Helical minibinder against a Bacillaceae Toprim domain protein: design review

The target is a Toprim domain-containing protein from Bacillaceae; the sequence shown may be one domain of it.

Target sequence: MEVESLPQVLIVEGKQDRKKIEKVLANKEEIICTYGTLSAFALDELIDEYMLFDRDVFIFTDTDDPGKKLRKLLNQELSHAENLFIDPKYRQVEDTPEYVLASILQSANFNVKIDYLKGSERDARN

Starting binder sequence, the first reference: MSFEELFALEVERMNPGSRVARIAYSSGLLSERSAREYKGLLGEIEDSLDDEARFRRVRARYLAFEERHAAVFGLSDEEQDRLDEAARARRAA

The two are predicted to dock like this:
């Protein structure tokens, strides 16, 4: 079989979301920040720049209104994208506990740091 | 079970559901129309947090969708991984 396809990519809203996910991941992954929602034109530019039709795409947005709007827009154009959801009680990816993010990401076949699996040291406290 | 507990449980189920739906679409086992319908239902569930009646109506449609596509949503993790790898290899070729 030929050379592997382009690396997978996550799409998040902001830098703090990216920073939180990068903290949990064991491997360096490409993470695109949109800095909020996008116009249809800006989305077309993003798709072209990052070759999103040729990659596995994971949409990991916040549960607030801007995050839901962004997810809807991305899903309209990226039928092949996989969606990752946090429990709305956290509202934002950046505010989601690391062990929760690790569980979600591991279930999507990302390599996560062992320190964040099974609730680790945090679950062992009173 | 409280509404809050039921909602959290459904959100937890949405992640593996989205994964298998994406793999099925990429493998030709789920049409683009069906994939869009499923993504719409997931979004409606996410958007129903403050409306238990709406959540229950959307959840019924979501479960009915999974039942109609039971061959897809019943795929094992191993079969999903094999399909995903094969679809990725075809895209790279």
């Amino acid at each position: 079989m030929e050379v592997e396809s382009l690396p997978q990519v996550l799409i998040v809203e902001g830098k703090q979301d990216r920073k939180k996910i990068e903290k949990v991941l064991a491997n360096k992954e490409e993470i695109i920040c949109t800095y909020g929602t996008l116009s249809a034109f800006a989305l077309d530019e993003l798709i072209d720049e990052y070759m999103l039709f040729d990659r596995d795409v994971f949409i990991f947005t916040d549960t607030d209104d801007p995050g839901k709007k962004l997810r809807k827009l991305l899903n309209q154009e990226l039928s092949h994208a996989e969606n990752l959801f946090i429990d709305p009680k956290y509202r934002q990816v950046e505010d989601t506990p690391e062990y929760v993010l690790a569980s979600i990401l591991q279930s999507a076949n990302f390599n996560v740091k062992i320190d964040y699996l099974k609730g680790s040291e945090r679950d062992a406290r009173n | 079970m409280s509404f809050e507990e039921l909602f959290a449980l459904e959100v937890e189920r949405m992640n593996p559901g989205s994964r298998v739906a994406r793999i099925a679409y990429s493998s030709g086992l789920l049409s683009e129309r069906s994939a869009r319908e499923y993504k719409g239902l997931l979004g409606e569930i996410e958007d129903s947090l403050d409306d238990e009646a709406r959540f229950r109506r959307v959840r019924a449609r979501y479960l009915a969708f999974e039942e109609r596509h039971a061959a897809v949503f019943g795929l094992s993790d191993e079969e999903q991984d094999r399909l995903d790898e094969a679809a990725r290899a075809r895209r790279a070729a």

Every structure and every binding outcome described here was computed by a model; none was measured in a laboratory.

The first trial is the swap Lys39Leu in helix 2 of the binder. In the reference, Lys39 hydrogen-bonds to the side chain of the target's Asn75 and to the backbone of its Leu78, Ser79 and Ala81. Given Lys39Leu, the model would expect binding that is far worse, so the reference stands. The variant's placement on the target is too uncertain for its contacts to be read. A likely reason is that leucine's side chain cannot form hydrogen bonds, so all of those made by the lysine are lost.

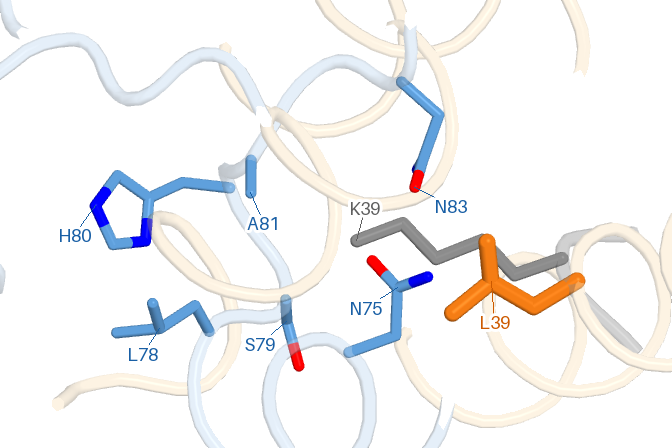
Lys39Leu, with the old side chain in gray, the new one in orange and target residues, including Asn75, Leu78, Ser79 and Ala81, in blue; the variant is laid onto the earlier design's pose. Only one of the repeated predictions is pictured each time, with dashes for its possible hydrogen bonds; the description keeps to bonds found in a majority of the models.

The second trial is Arg22Pro, in helix 1. Arg22 lies against the target's His80 and Glu82 and forms a salt bridge with Glu82. Under Arg22Pro, predicted binding to the target is far worse, and the reference is kept. Again the model settles on no reliable placement, so there are no new contacts to interpret. Proline tends to disrupt a helix and carries no charge to pair with Glu82, which probably accounts for the loss.

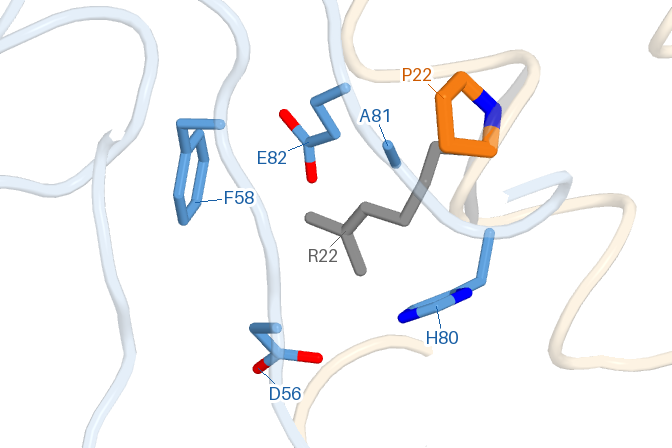
Arg22Pro in helix 1, drawn with the target's His80 and Glu82 among its neighbors.

The third trial is Arg36Ala, in helix 2. The arginine side chain hydrogen-bonds to the backbone of the target's Gln76. For the Arg36Ala mutant, target binding is predicted to be preserved, at about the level of the reference, which stays in place. Ala36 makes no lasting contact with the target. The hydrogen bond to Gln76 therefore seems to add little to the prediction, even though it looks useful on paper.

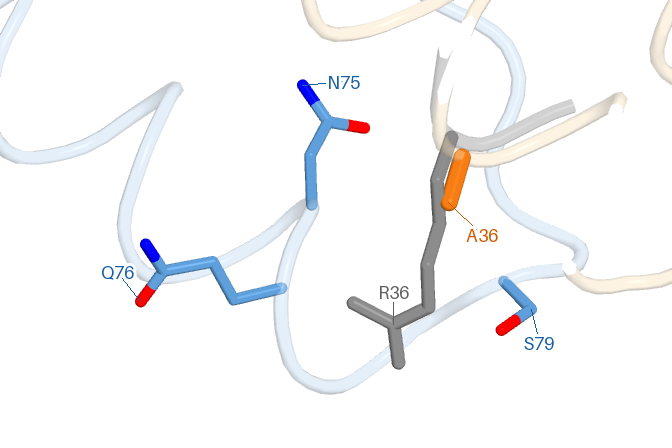
Arg36Ala in helix 2, drawn with the target's Asn75, Gln76 and Ser79.

The fourth trial is Ser18Phe, in helix 1. Ser18 sits against the target's Asn83, and its side chain hydrogen-bonds to that residue's backbone. Given Ser18Phe, the model would expect binding that is much diminished, and the reference does not change. The variant has no dependable pose. Phenylalanine is far larger than serine and cannot replace its hydrogen bond, so this close contact probably has no place for it.

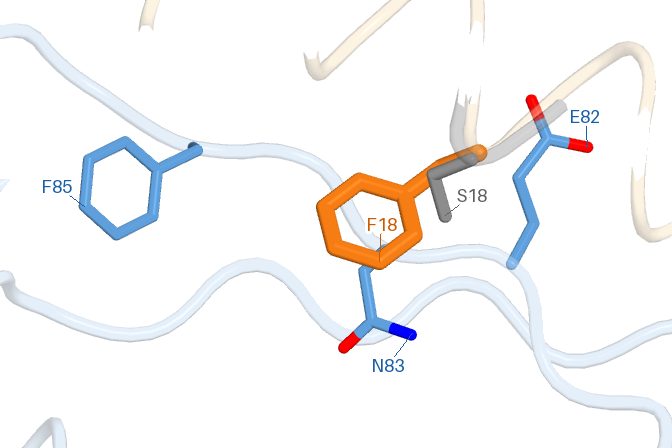
Ser18Phe in helix 1, drawn with the target's Glu82, Asn83 and Phe85.

The fifth trial is Ser26Asn, near the end of helix 1. Ser26 only grazes the target's His80. Under Ser26Asn, binding to the target is predicted to be essentially unaffected, and the reference remains. Asn26 makes slight contact with both Asp56 and His80. One small polar residue replaces another at the edge of the interface, so a small effect is unsurprising.

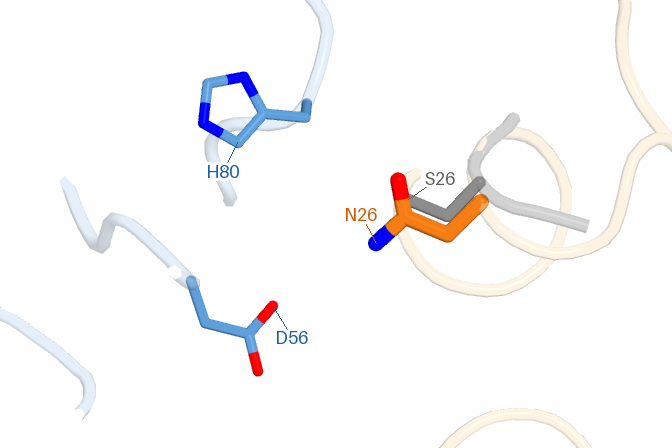
Ser26Asn in helix 1, drawn with the target's Asp56 and His80.

The sixth trial is Asn15Leu, in helix 1. Asn15 lies against the target's Leu84 and Phe85, and its side chain hydrogen-bonds to the backbone of Phe85. For the Asn15Leu mutant, target binding is predicted to be greatly diminished, and the reference holds. Leu15 gains nonpolar contact, touching Leu84, Phe85 and Ile104, but has no hydrogen bond. Nearby, the binder's Val11 shifts from Pro88 to Phe85, and its Glu32 leaves Ser79. More greasy contact evidently does not make up for what is lost, and the missing hydrogen bond is a likely part of that.

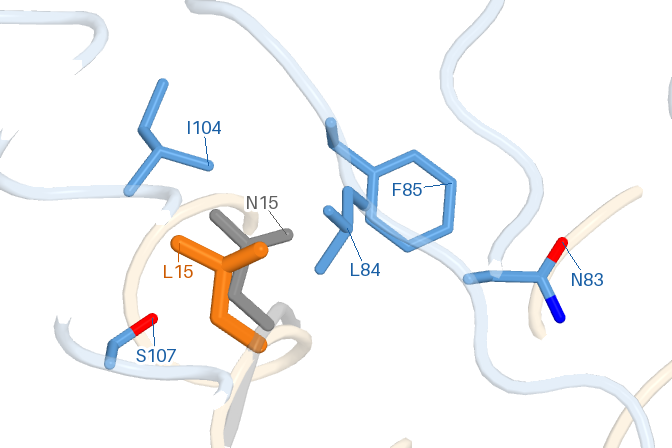
Asn15Leu in helix 1, drawn with the target's Leu84, Phe85 and Ile104 among its neighbors.

The seventh trial is Asp47Leu, in helix 2. Asp47 forms a salt bridge with the target's Lys68. Given Asp47Leu, the model would expect binding that is plainly worse, so the reference is retained. Leu47 still rests against Lys68, and elsewhere the binder's Asp84 is no longer close to the like-charged Asp56 of the target. The likely cost is the negative charge: leucine can touch a lysine but cannot pair with it.

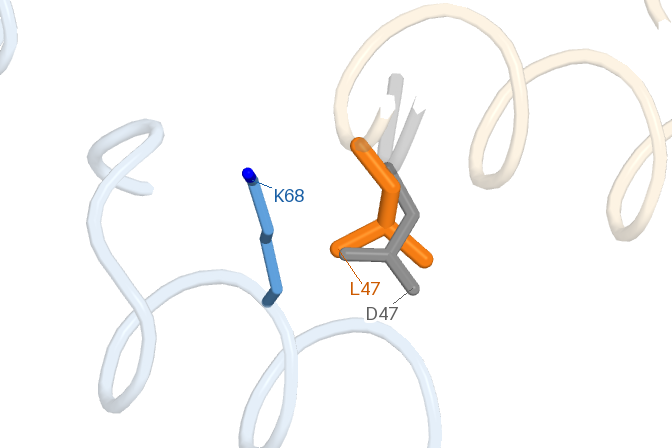
Asp47Leu in helix 2, drawn with the target's Lys68.

The eighth trial combines Ser18Lys in helix 1 with Ala89His in helix 5. Ser18 hydrogen-bonds to the backbone of the target's Asn83, as before, while Ala89 has no steady contact with the target. Under this pair of swaps, predicted binding to the target is far worse, and the reference stays. No trustworthy pose emerges for either new side chain. The trial cannot separate the two swaps, but a long, charged lysine in serine's tight spot is a plausible contributor, in line with Ser18Phe.

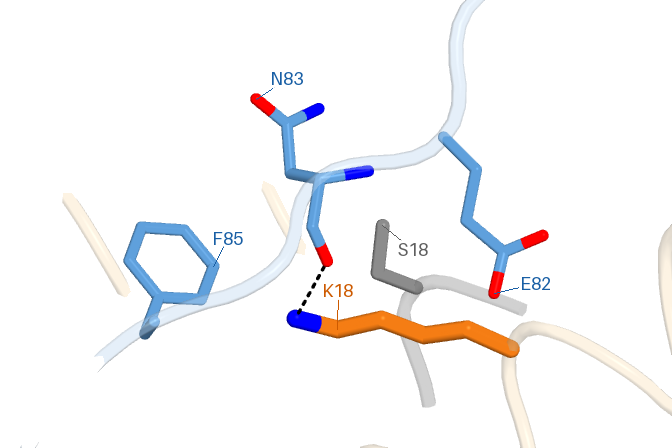
Ser18Lys from the paired trial, drawn with the target's Glu82, Asn83 and Phe85.

The ninth trial returns to position 15 with Asn15Gln. The asparagine contacts are those already described: Leu84, Phe85 and a hydrogen bond to the backbone of Phe85. For the Asn15Gln mutant, target binding is predicted to be diminished, plainly rather than drastically, and the reference is unchanged. Gln15 keeps the hydrogen bond to Phe85's backbone, adds one to the backbone of Ile104, and still touches Leu84. However, the binder's Asp47 loses its salt bridge with Lys68, and Glu32 leaves Ser79. Keeping the amide group is not enough; glutamine's extra length probably suits this site less well.

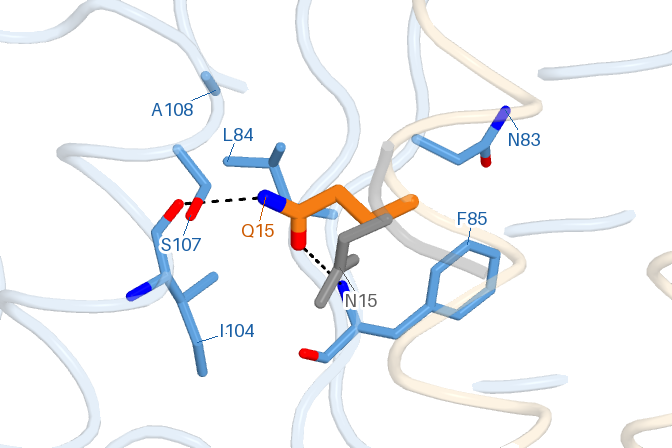
Asn15Gln in helix 1, drawn with the target's Leu84, Phe85 and Ile104 among its neighbors.

The tenth trial pairs Glu46Trp in helix 2 with Arg91Leu in helix 5. Glu46 lies against the target's Lys68 and Phe85 and forms a salt bridge with Arg71. Arg91 lies against Asp54 and forms a salt bridge with Asp56. Given both swaps, the model would expect binding that is far worse, and the reference stands. Trp46 touches Thr63, Lys68 and Phe85, while Leu91 only brushes Asp54. Two charge pairs disappear together, which may matter, but the trial does not show which swap does the damage.

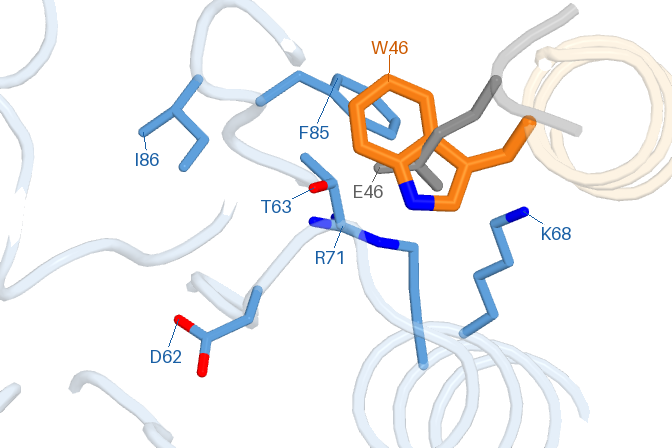
Glu46Trp from the paired trial, drawn with the target's Thr63, Lys68, Arg71 and Phe85 among its neighbors.

The eleventh trial pairs Lys39Asp in helix 2 with Arg88Lys in helix 5. Lys39 holds its hydrogen bonds to Asn75 and to the backbone of Leu78, Ser79 and Ala81; Arg88 forms a salt bridge with the target's Asp56. Under these swaps, binding to the target is predicted to be far worse, and the reference is kept. Lys88 preserves the salt bridge with Asp56, whereas Asp39 has only a hydrogen bond to Asn83. That points to position 39 as the likelier source of the loss, though the two swaps are not tested apart.

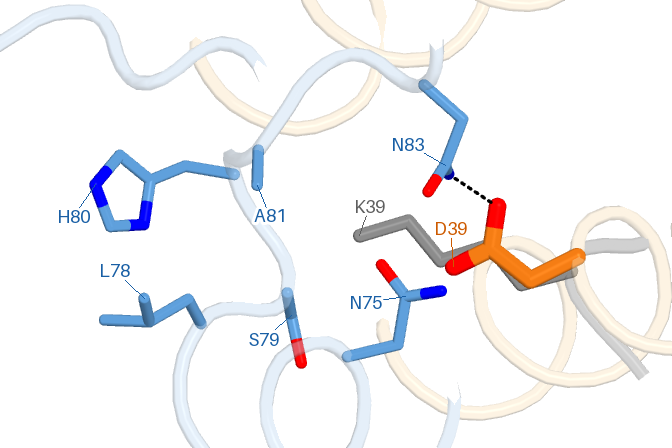
Lys39Asp from the paired trial, drawn with the target's Asn75, Leu78, Ser79, Ala81 and Asn83 among its neighbors.

The twelfth trial pairs Lys39Leu with Ala92Pro, which is in helix 5. Lys39 has the contacts just listed, and Ala92 sits against the target's Ser5. For this double mutant, target binding is predicted to be severely diminished, and the reference remains. The binder is placed differently on the target, and neither Leu39 nor Pro92 keeps a steady contact. Losing lysine's hydrogen bonds is again a likely contributor, since Lys39Leu fares just as badly alone; the share due to Ala92Pro is unknown.

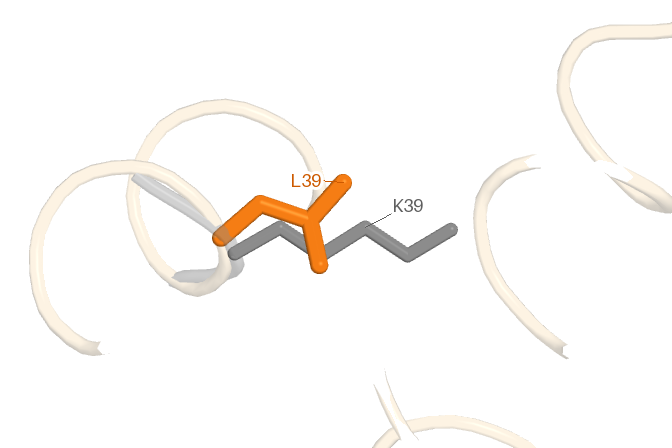
Lys39Leu from the paired trial, with the old binder laid onto the new pose; no target residue is close enough to be drawn.

The thirteenth trial is Glu46Leu alone. Glu46 touches the target's Lys68 and Phe85 and pairs with Arg71. Given Glu46Leu, the model would expect binding that is about unaltered, so the reference does not move. Leu46 keeps contact with Phe85 but loses the salt bridge with Arg71. Nonpolar contact with Phe85 may offset the lost charge pair. Either way, losing that pair alone is unlikely to explain the poor result of Glu46Trp with Arg91Leu.

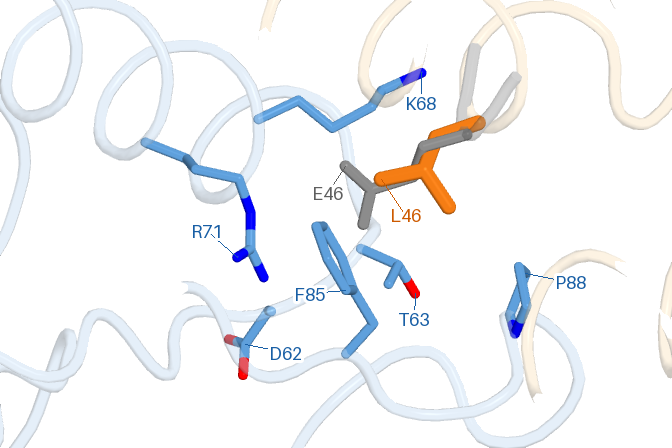
Glu46Leu in helix 2, drawn with the target's Lys68, Arg71 and Phe85 among its neighbors.

The fourteenth trial is Ala35Val, in helix 2. Ala35 has no steady contact with the target. Under Ala35Val, predicted binding to the target is better, and the design carrying Val35 becomes the new reference. Val35 makes a slight contact with Ser79. The larger nonpolar side chain may fill a little more space there, but so small a contact does not fully explain the gain.

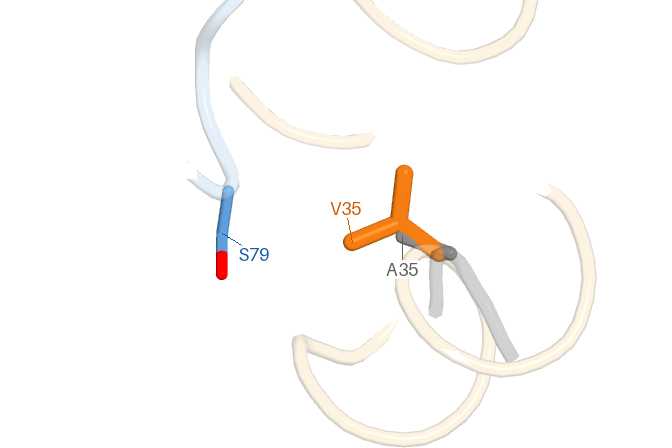
Ala35Val in helix 2, drawn with the target's Ser79.

The fifteenth trial, built on the Val35 reference, is Val11Ile in helix 1. Val11 rests against the target's Pro88. For the Val11Ile mutant, target binding is predicted to be preserved, and the reference stays as it is. Ile11 rests against Pro88 just as valine does. The two side chains are similar in shape and polarity, so the extra carbon apparently finds little to add.

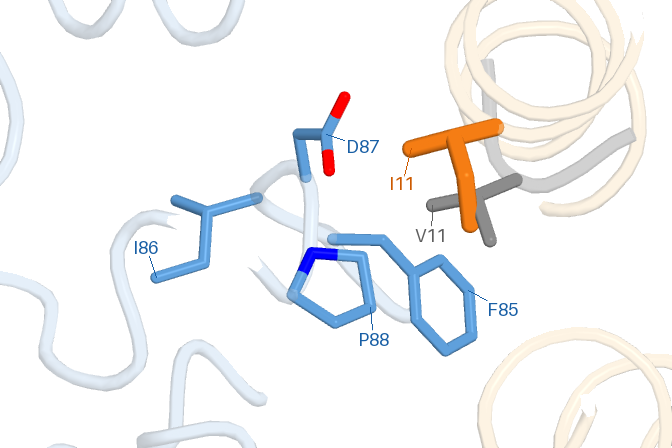
Val11Ile in helix 1, drawn with the target's Phe85, Asp87 and Pro88 among its neighbors.

The sixteenth trial is Phe7Ile, at the start of helix 1. Phe7 also lies against the target's Pro88. Given Phe7Ile, the model would expect binding that is improved, and Ile7 joins Val35 in the new reference. Ile7 contacts the same proline. The listed contacts do not explain the gain; they show only that an aromatic ring is not required here.

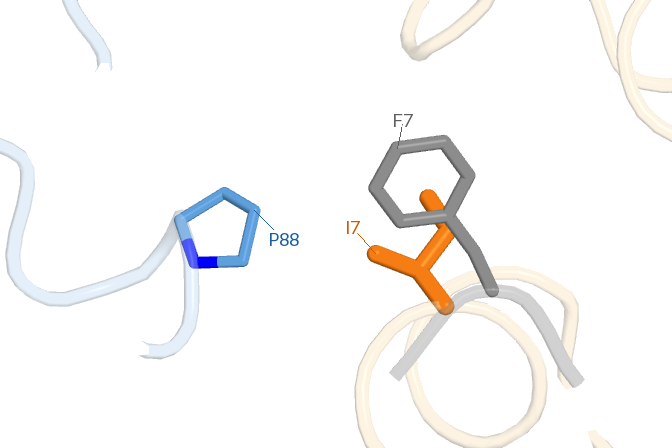
Phe7Ile in helix 1, drawn with the target's Pro88.

The seventeenth trial is Gly43Asp, in helix 2. Gly43 has only marginal contact with the target's Lys72. Under Gly43Asp, binding to the target is predicted to be unaffected, and the reference is kept. Asp43 now rests against Lys72, yet no salt bridge appears. Opposite charges near each other do not guarantee a predicted benefit.

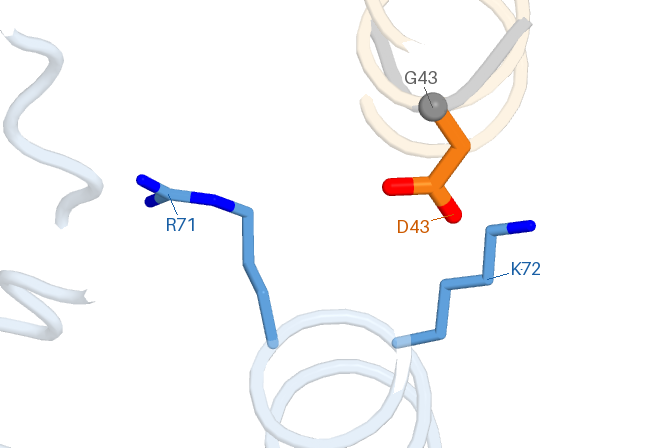
Gly43Asp in helix 2, drawn with the target's Arg71 and Lys72.

The eighteenth trial pairs Pro16Ala in helix 1 with Glu46Met in helix 2. Pro16 has no steady contact with the target. Glu46 touches Lys68 and Phe85, pairs with Arg71, and hydrogen-bonds to Lys68 through its own backbone. For this double mutant, target binding is predicted to be enhanced, and both swaps are carried forward. Ala16 still makes no steady contact. Met46 touches Thr63, Lys68 and Phe85 and keeps the backbone hydrogen bond. The binder's Val11 gains contact with Asp87 and its Leu42 with Asn83, while Arg19 loses its salt bridge with Glu82 and Glu32 no longer rests against Ser79. Methionine's nonpolar contact may help, but the gain belongs to the pair, not to either swap.

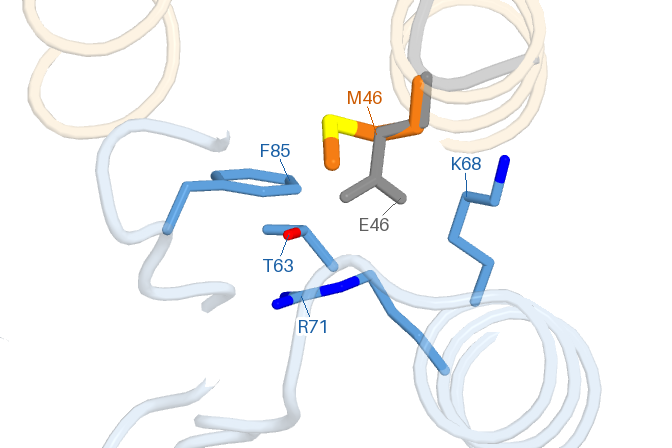
Glu46Met from the paired trial, drawn with the target's Thr63, Lys68, Arg71 and Phe85.

This design is the overall best. It carries Phe7Ile, Pro16Ala, Ala35Val and Glu46Met, is predicted to bind far better than the starting design, and has a confidently modelled interface.

Final binder sequence: MSFEELIALEVERMNAGSRVARIAYSSGLLSERSVREYKGLLGEIMDSLDDEARFRRVRARYLAFEERHAAVFGLSDEEQDRLDEAARARRAA

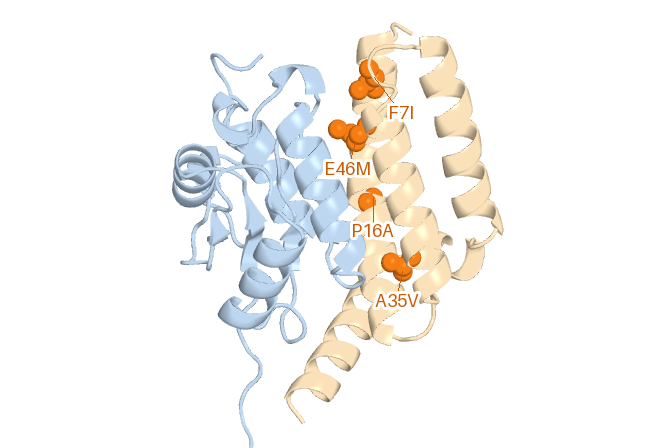
The whole final complex, with the target in pale blue, the binder in pale orange and the side chains that differ from the start as orange spheres.

What the predictions favor on this target is a polar core with nonpolar contacts around it. Position 39 needs lysine, which reaches Asn75 and the backbone of Leu78, Ser79 and Ala81; every trial that replaces it is predicted to do far worse, though only leucine is tested alone. Position 18 favors a small, hydrogen-bonding serine against Asn83. Phenylalanine fails there alone, and lysine fails in company with another swap. Position 15 favors asparagine: leucine loses the hydrogen bond to Phe85's backbone, and glutamine keeps it but still falls short. Position 47 favors a negative charge facing the target's lysines, Lys68 in the starting design and Lys72 in the final one. Arg22 pairs with Glu82, and proline should be avoided there.

Around that core, modest nonpolar side chains suit positions 7 and 11, against Pro88, and valine suits position 35, near Ser79. Position 46 accepts leucine, and methionine appears in the best design, though its benefit is not separated from that of Pro16Ala. Tryptophan there remains unsettled, because it was tried only alongside the loss of Arg91. In the final model Arg91 still pairs with Asp56, so keeping it is prudent, though unproven. Positions 26, 36 and 43 look tolerant of the swaps tried. The main things to avoid are giving up the polar contacts at 39, 18 and 15 for bulk or grease, and assuming that an added contact will always improve the prediction.